A phenylalanine, with leucines and methionines around it and a run of glutamates nearby, marks one surface of the bacterial HigA family addiction module antidote protein. That protein is the target here, and the binder is a 70-residue helical minibinder. Every structure and outcome below comes from computer prediction, and none has been checked by experiment.

The target sequence is: MPTKSLDVAGQAQGPAEPIHPGEHLTEILQELGITQYRLAKTIGVPAIRIHEIVHGRRSITADSALRIGKALGMTPDFWLNLQRMYDLDVARTKTDTSTIEPLVEVSL

The starting binder, which the prediction cannot place reliably on the target, is: MLSEEEKKKKRIALMMVFYELITQYRRNGYISKEEAKEAKSLIRQWVKSSDNEEALEKAKKLLEKVLERN

Predicted structure:
């Protein structure tokens, strides 16, 4: 973790480190005793897809959220909400909005 | 009668609710990275053992203290 980011995080809101949904998937599979291979086979996807999600290299799409949610007894919204938060956090490190003038004075 | 596996699945479902909440708290700066790590660890301890309700209560209290600080 860069020292510069720590100083900023100590005074401003926002993530120091985006949290990929794969971190949560890893923990859940460990608690359930389900291997990545078994999950992939159950939901009908190549094992490489689960491996890449777990290691933070692949997004959880709506298709994956439906399949994983069905297999694990959870709503797909859980996975998509985690992915959305991650996507926004990554985008905040890359998208400069400082030159955009608000069109509204009050939040909607 | 619920099997131990079925009971654990219900605890996993609740754990996912807490994970989303913890993630939002961390994103908004309400808790530190270390506090989020501790809360998730306590919830995982609760998931592993059906009689570890103290771990769940400790995790809930940690998150509730954040609301009192703000």
């Amino acid at each position: 973790m860069p020292t510069k980011s720590l100083d900023v995080a100590g005074q401003a809101q926002g993530p120091a480190e985006p949290i990929h949904p794969g971190e949560h998937l890893t923990e859940i599979l460990q608690e359930l005793g389900i291997t990545q291979y078994r999950l992939a086979k159950t939901i009908g996807v190549p094992a490489i897809r689960i491996h890449e999600i777990v290691h933070g290299r692949r997004s959880i799409t709506a298709d994956s959220a439906l399949r994983i949610g069905k297999a694990l007894g959870m709503t797909p919204d859980f996975w998509l909400n985690l992915q959305r938060m991650y996507d926004l956090d990554v985008a905040r490190t890359k998208t400069d909005t400082s030159t955009i003038e608000p069109l509204v004075e009050v939040s909607l | 009668m619920l099997s131990e596996e079925e009971k654990k699945k219900k605890r996993i479902a609740l754990m996912m609710v807490f994970y989303e909440l913890i993630t939002q708290y961390r994103r908004n700066g309400y808790i530190s990275k270390e506090e989020a790590k501790e809360a998730k660890s306590l919830i995982r301890q609760w998931v592993k053992s059906s009689d570890n309700e103290e771990a769940l209560e400790k995790a809930k209290k940690l998150l509730e203290k954040v609301l009192e600080r703000n």

The first variant changes binder isoleucine 12 to valine, glutamate 20 to tyrosine and arginine 26 to tyrosine, all in helix 1 and none with defined contacts yet. It comes out ahead in the prediction, and all three edits are carried forward. Val12 now rests on target Leu32, and Tyr20 on target Phe78, Asn81, Leu82 and Met85. Tyr26 covers target Pro15, Glu17 and Ile19 and hydrogen-bonds to the Glu17 backbone. Aromatic rings probably suit these largely nonpolar patches better than charges do, though no single edit can take the credit.

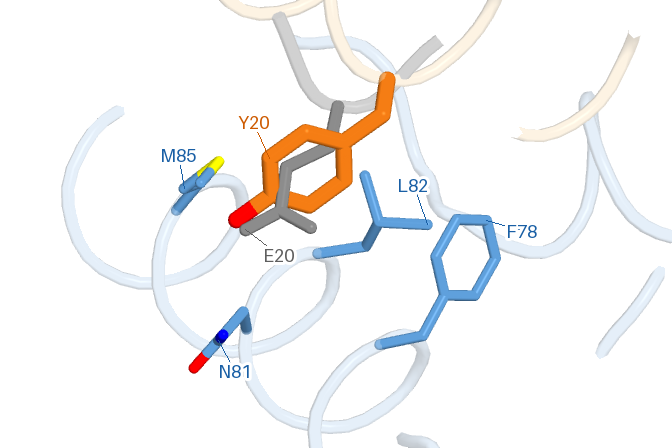
Glutamate 20 to tyrosine, with the old side chain gray, the new one orange, and target Phe78, Asn81, Leu82 and Met85 blue. In every panel, a dashed line is a polar contact in that particular model; only those that persist from model to model count as bonds in the text.

Next come binder glutamine 24 to isoleucine, arginine 27 to phenylalanine and lysine 40 to histidine. Gln24 touches target Met85, while Arg27 lies against target Pro15 and Met85 and forms a salt bridge with Asp89. Lys40, in helix 2, pairs with target Glu23 and Glu27. The calculation strongly disfavors this variant. It has no dependable placement, plausibly because the target's acidic residues lose positive partners.

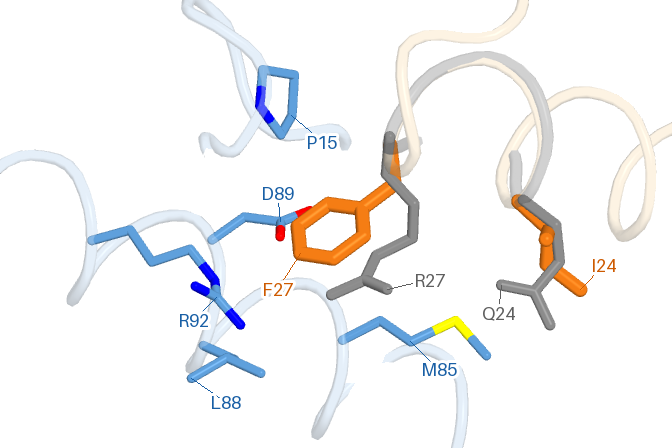
Arginine 27 to phenylalanine and glutamine 24 to isoleucine, overlaid on the earlier pose near target Pro15, Met85 and Asp89.

Changing binder methionine 15 to arginine replaces a helix 1 side chain that lies on target Ile28 and Glu31. Predicted affinity decreases. The binder's position becomes uncertain; although arginine could pair with Glu31, its charge may sit poorly against nonpolar Ile28.

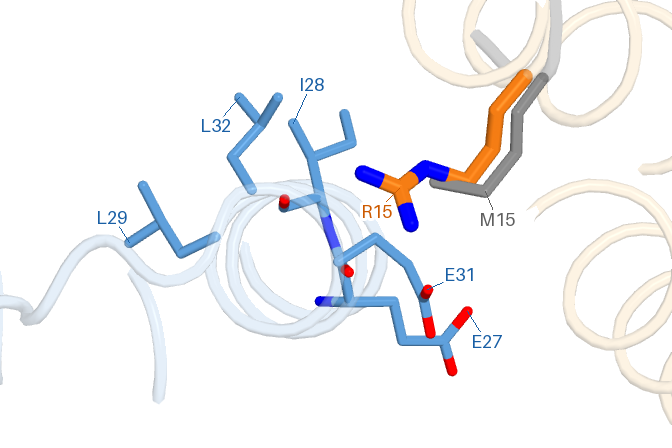
Methionine 15 to arginine, overlaid on the earlier pose near target Glu27, Ile28, Glu31 and Leu32.

Binder glutamine 24 to leucine revisits the contact with target Met85. This variant scores above the best design so far and takes its place. Leu24 still touches Met85, and a nonpolar side chain is likely the better match for methionine. Elsewhere, binder Arg44 gains a hydrogen bond to target Gln30 and a salt bridge with Glu31, which may also contribute.

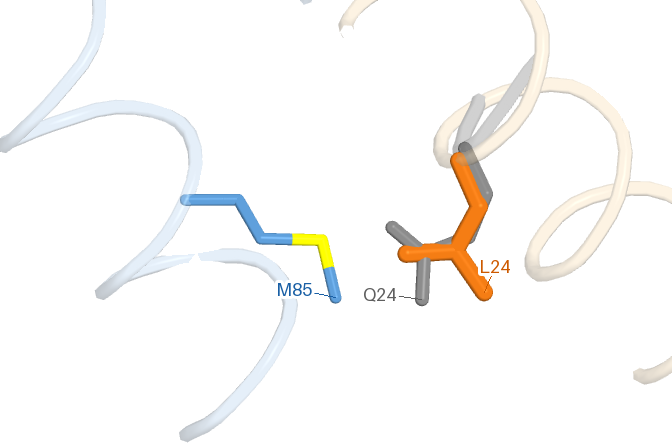
Glutamine 24 to leucine beside target Met85.

In helix 2, binder valine 47 to alanine shortens a side chain that leans on target Glu31. The edit is expected to hurt considerably. Ala47 makes no lasting contact, binder Arg44 loses both of its new polar links, and binder Tyr19 loses a hydrogen bond to target Glu27. Valine's bulk may steady the helix over this acidic stretch.

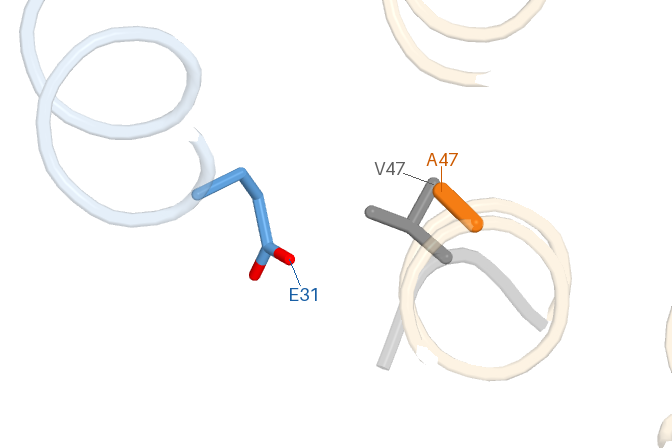
Valine 47 to alanine beside target Glu31.

Another variant combines binder tyrosine 19 to phenylalanine, tyrosine 20 to leucine and arginine 44 to glutamate. Tyr19 touches target His24 and bonds to Glu27, Tyr20 covers the target's Phe78 patch and bonds to Asn81, and Arg44 engages target Glu27, Gln30 and Glu31. The combination falls far behind in the prediction. Phe19 keeps its packing but lacks the bonding hydroxyl, Leu20 reaches only target Leu82 and Met85, and Glu44 brings negative charge close to target Glu27 and Glu31. Any of these could be costly.

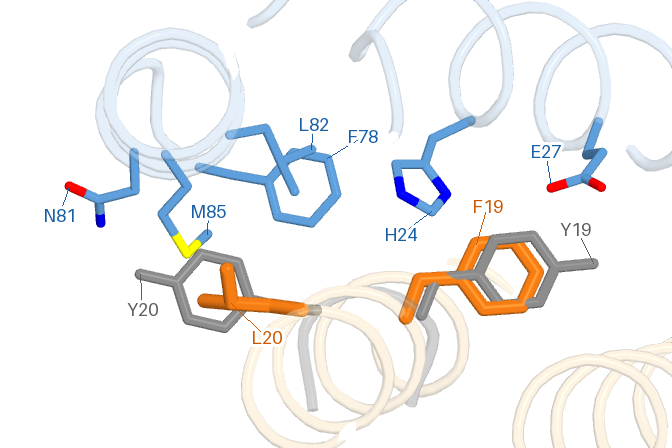
Tyrosine 20 to leucine and tyrosine 19 to phenylalanine, with target His24, Glu27, Phe78, Asn81, Leu82 and Met85.

Binder methionine 15 to valine, tyrosine 26 to glutamate and arginine 27 to methionine are tried together. Met15 touches target Glu27, Ile28 and Glu31, Tyr26 holds the target loop from Pro15 to Ile19, and Arg27 pairs with target Asp89, though near the like-charged Arg92. Predicted affinity decreases sharply. No reliable complex emerges, perhaps because the variant gives up reach, a ring and a salt bridge at once.

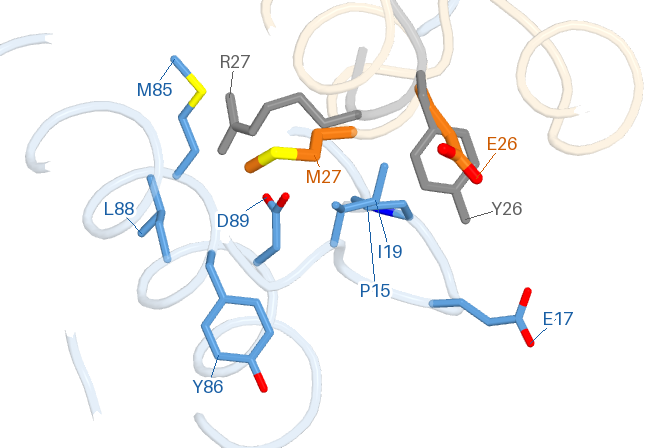
Arginine 27 to methionine and tyrosine 26 to glutamate, overlaid on the earlier pose near target Pro15, Glu17, Ile19, Met85 and Asp89.

Binder arginine 44 to tyrosine alters only the residue that bonds to target Gln30 and pairs with Glu31. The variant scores far below the best design so far. The prediction no longer settles on a placement. Together with the glutamate variant, this suggests that the acidic surface calls for a positive charge here.

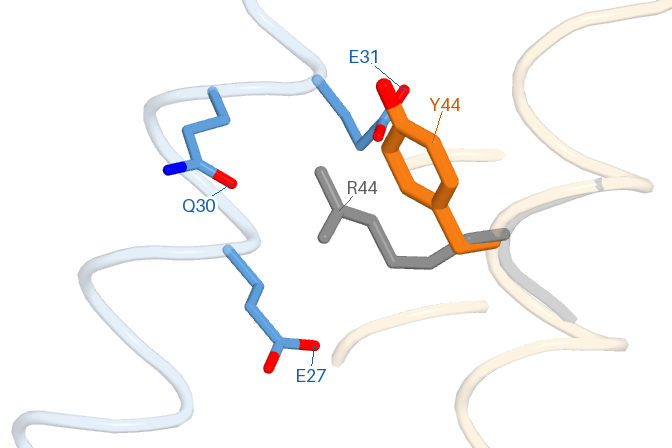
Arginine 44 to tyrosine, overlaid on the earlier pose near target Glu27, Gln30 and Glu31.

In helix 1, binder methionine 16 to leucine changes a residue nestled among target Ile28, Met74 and Phe78. The edit is heavily disfavored by the calculation. Leu16 touches the same residues, but the hydrogen bonds from binder Tyr19 to target Glu27 and from binder Arg44 to target Gln30 disappear. A branched side chain may fit less easily than flexible methionine, shifting its neighbors.

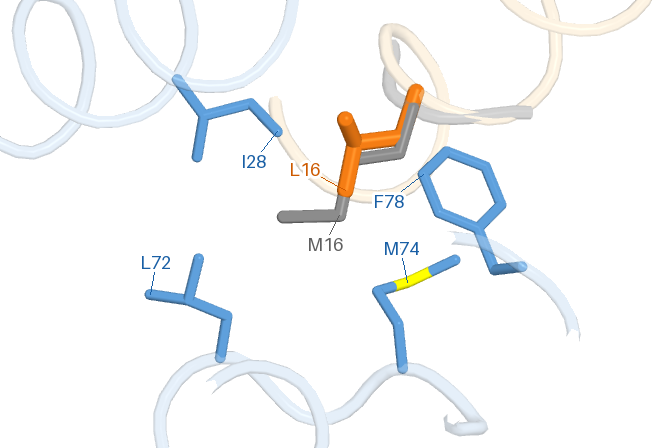
Methionine 16 to leucine among target Ile28, Leu72, Met74 and Phe78.

The next variant carries binder tyrosine 26 to lysine, valine 47 to alanine and serine 50 to proline. Tyr26 lies on target Pro15 and Ile19, Val47 meets target Glu31, and Ser50, in a loop, has no regular partner. Together the edits are expected to hurt badly. The binder cannot be positioned with confidence. Alanine 47 was already damaging alone, so the cost of the other two remains unknown.

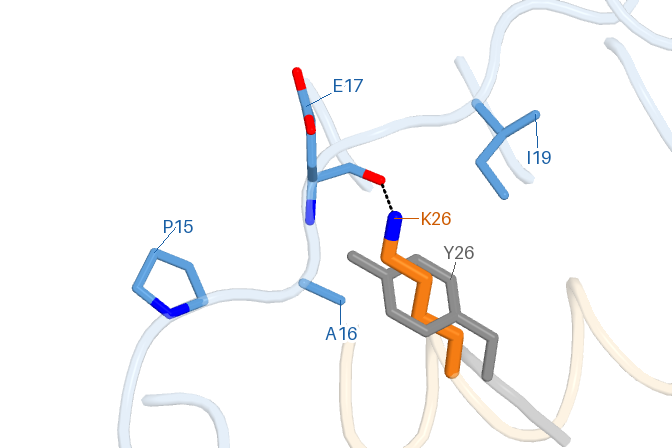
Tyrosine 26 to lysine, with target Pro15, Ala16, Glu17 and Ile19.

Binder methionine 16 to leucine and tyrosine 20 to leucine now appear with glycine 29 to tyrosine. Met16 and Tyr20 both touch target Phe78, while the loop residue Gly29 has no consistent contact. This set comes out far behind in the prediction. Its docking is unresolved, and poorer packing around Phe78 is a likely cause, although replacing a loop glycine could also strain the binder.

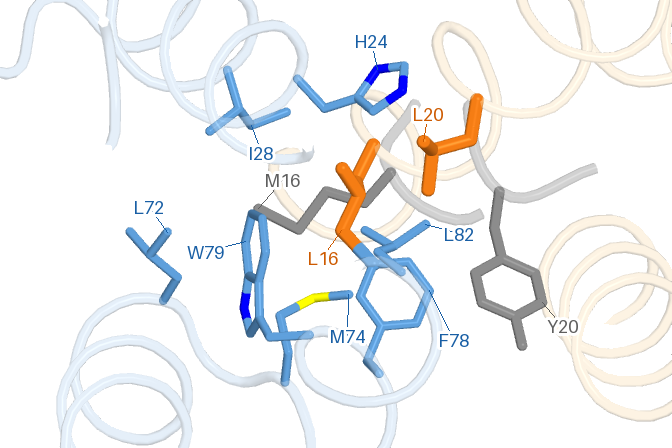
Tyrosine 20 to leucine and methionine 16 to leucine, with target residues including Ile28, Met74, Phe78 and Leu82.

Binder methionine 16 to isoleucine offers another shape at the contact with target Ile28, Met74 and Phe78. Predicted affinity decreases steeply. Ile16 keeps those neighbors, but binder Tyr19 and Tyr20 lose their hydrogen bonds to target Glu27 and Asn81. Both branched replacements disturb bonds elsewhere, which suggests that being hydrophobic is not enough at this position.

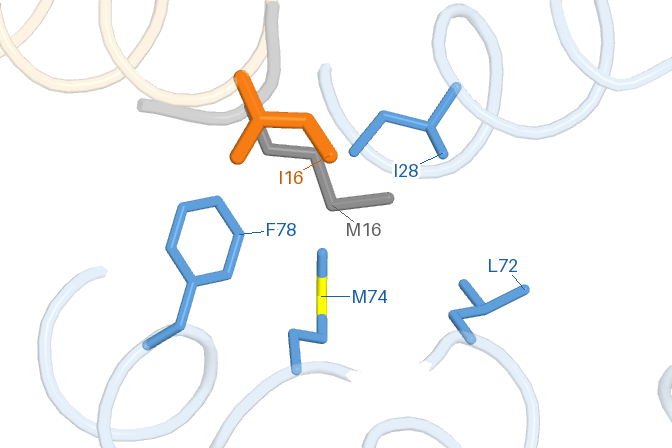
Methionine 16 to isoleucine among target Ile28, Leu72, Met74 and Phe78.

Binder phenylalanine 18 to tyrosine adds a hydroxyl to a helix 1 residue with no sustained target contact. The calculation favors the edit, and this variant becomes the best design so far. Tyr18 does not engage the target either, so its contacts do not explain the gain.

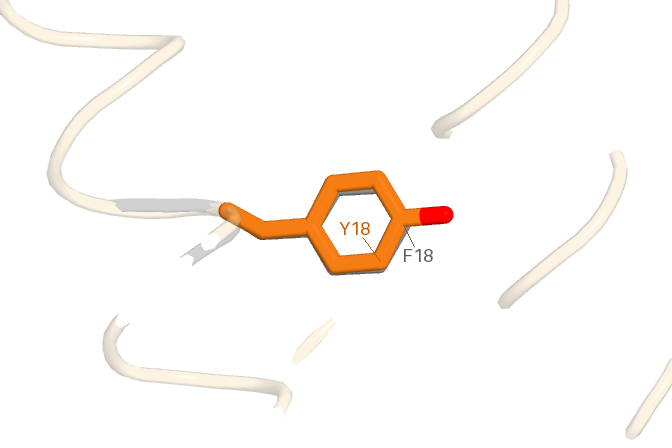
Phenylalanine 18 to tyrosine, with no target residue close enough to draw.

In helix 2, binder lysine 33 to leucine changes a residue that only grazes target Glu17. Predicted affinity stays about the same, and the edit is not kept. Leu33 brushes Glu17 just as lightly, so this contact probably matters little.

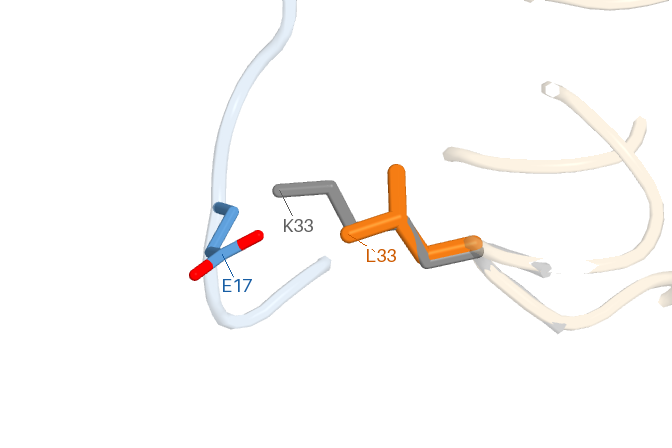
Lysine 33 to leucine near target Glu17.

Binder alanine 13 to leucine enlarges a helix 1 residue that has no stable target partner. It scores far below the best design so far. Leu13 just reaches target Leu72, Gly73 and Met74, while binder Met15 and Arg44 stop packing against target Glu27 and binder Lys40 loses a hydrogen bond to target His24. The extra bulk may nudge the binder out of position.

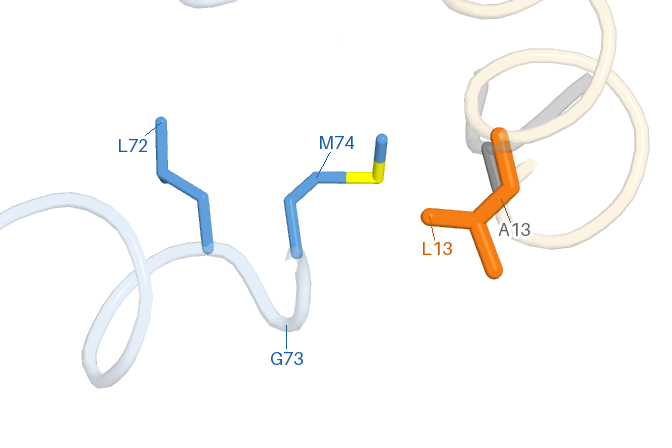
Alanine 13 to leucine near target Leu72, Gly73 and Met74.

In helix 3, binder leucine 62 to lysine puts a charge at a position without persistent target contact. The calculation disfavors it by a wide margin. Lys62 also stays off the target, yet the same contacts with target Glu27 and His24 vanish as in the previous variant. The effect seems indirect, perhaps through disturbed packing between the binder's own helices.

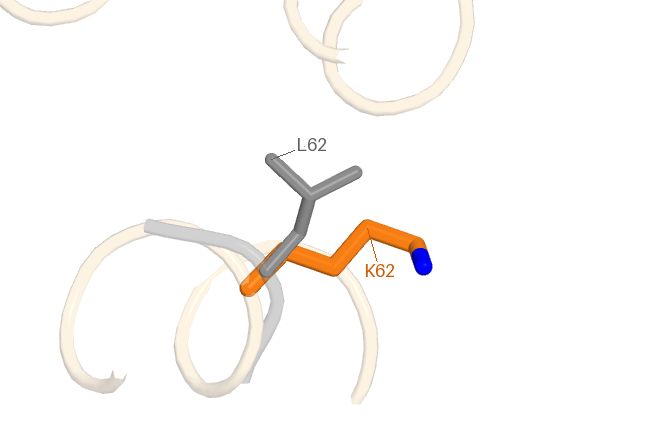
Leucine 62 to lysine, with no target residue within drawing range.

Binder tyrosine 25 to tryptophan enlarges a helix 1 ring that makes no regular contact with the target. The change is expected to hurt greatly. Trp25 gains no steady partner, binder Met15 leaves target Glu27, and binder Lys40 and Arg44 lose their hydrogen bonds to target His24 and Gln30. The larger ring may alter how the binder's helices sit together.

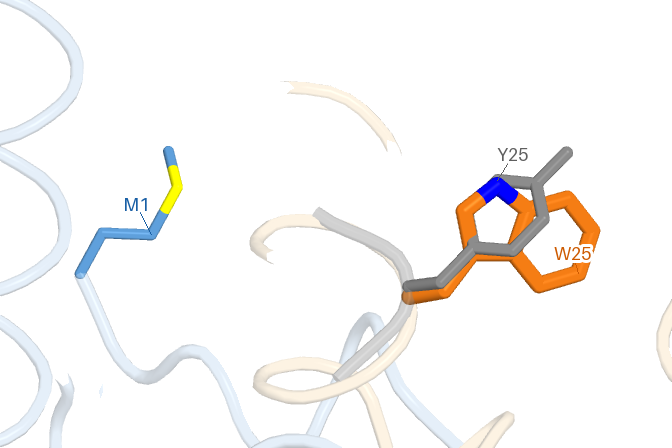
Tyrosine 25 to tryptophan, with target Met1.

The best design overall carries isoleucine 12 to valine, phenylalanine 18 to tyrosine, glutamate 20 to tyrosine, glutamine 24 to leucine and arginine 26 to tyrosine. It comes out far ahead of the start in the prediction, with a confidently modelled interface.

Its sequence is: MLSEEEKKKKRVALMMVYYYLITLYYRNGYISKEEAKEAKSLIRQWVKSSDNEEALEKAKKLLEKVLERN

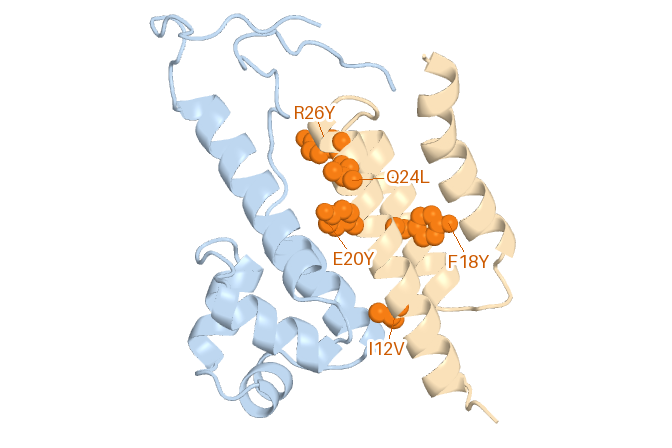
The whole final complex, with the target pale blue, the binder pale orange and side chains that differ from the start as orange spheres.

Against this target, the predictions favor a first helix that lays nonpolar and aromatic side chains across the site. Binder Val12 meets target Leu32, Met15 meets Ile28, and Leu24 meets Met85, while unbranched methionine is preferred at position 16, against target Met74 and Phe78. Tyrosines at binder positions 19, 20 and 26 combine packing with hydrogen bonds to target Glu27, Asn81 and the Glu17 backbone, although none was tested alone.

The predictions also favor positive charge facing the target's acids. The evidence is clearest for binder Arg44 at target Glu31, and less direct for Lys40 at Glu23 and Glu27 and for Arg27 at Asp89. Binder Val47 appears to support this network. The edits to avoid, by these calculations, are removing those charges, placing arginine at 15, branching at 16, shrinking 47 and enlarging 13. Positions off the interface deserve care too: tyrosine at 18 is expected to help, whereas tryptophan at 25 and lysine at 62 are expected to hurt greatly.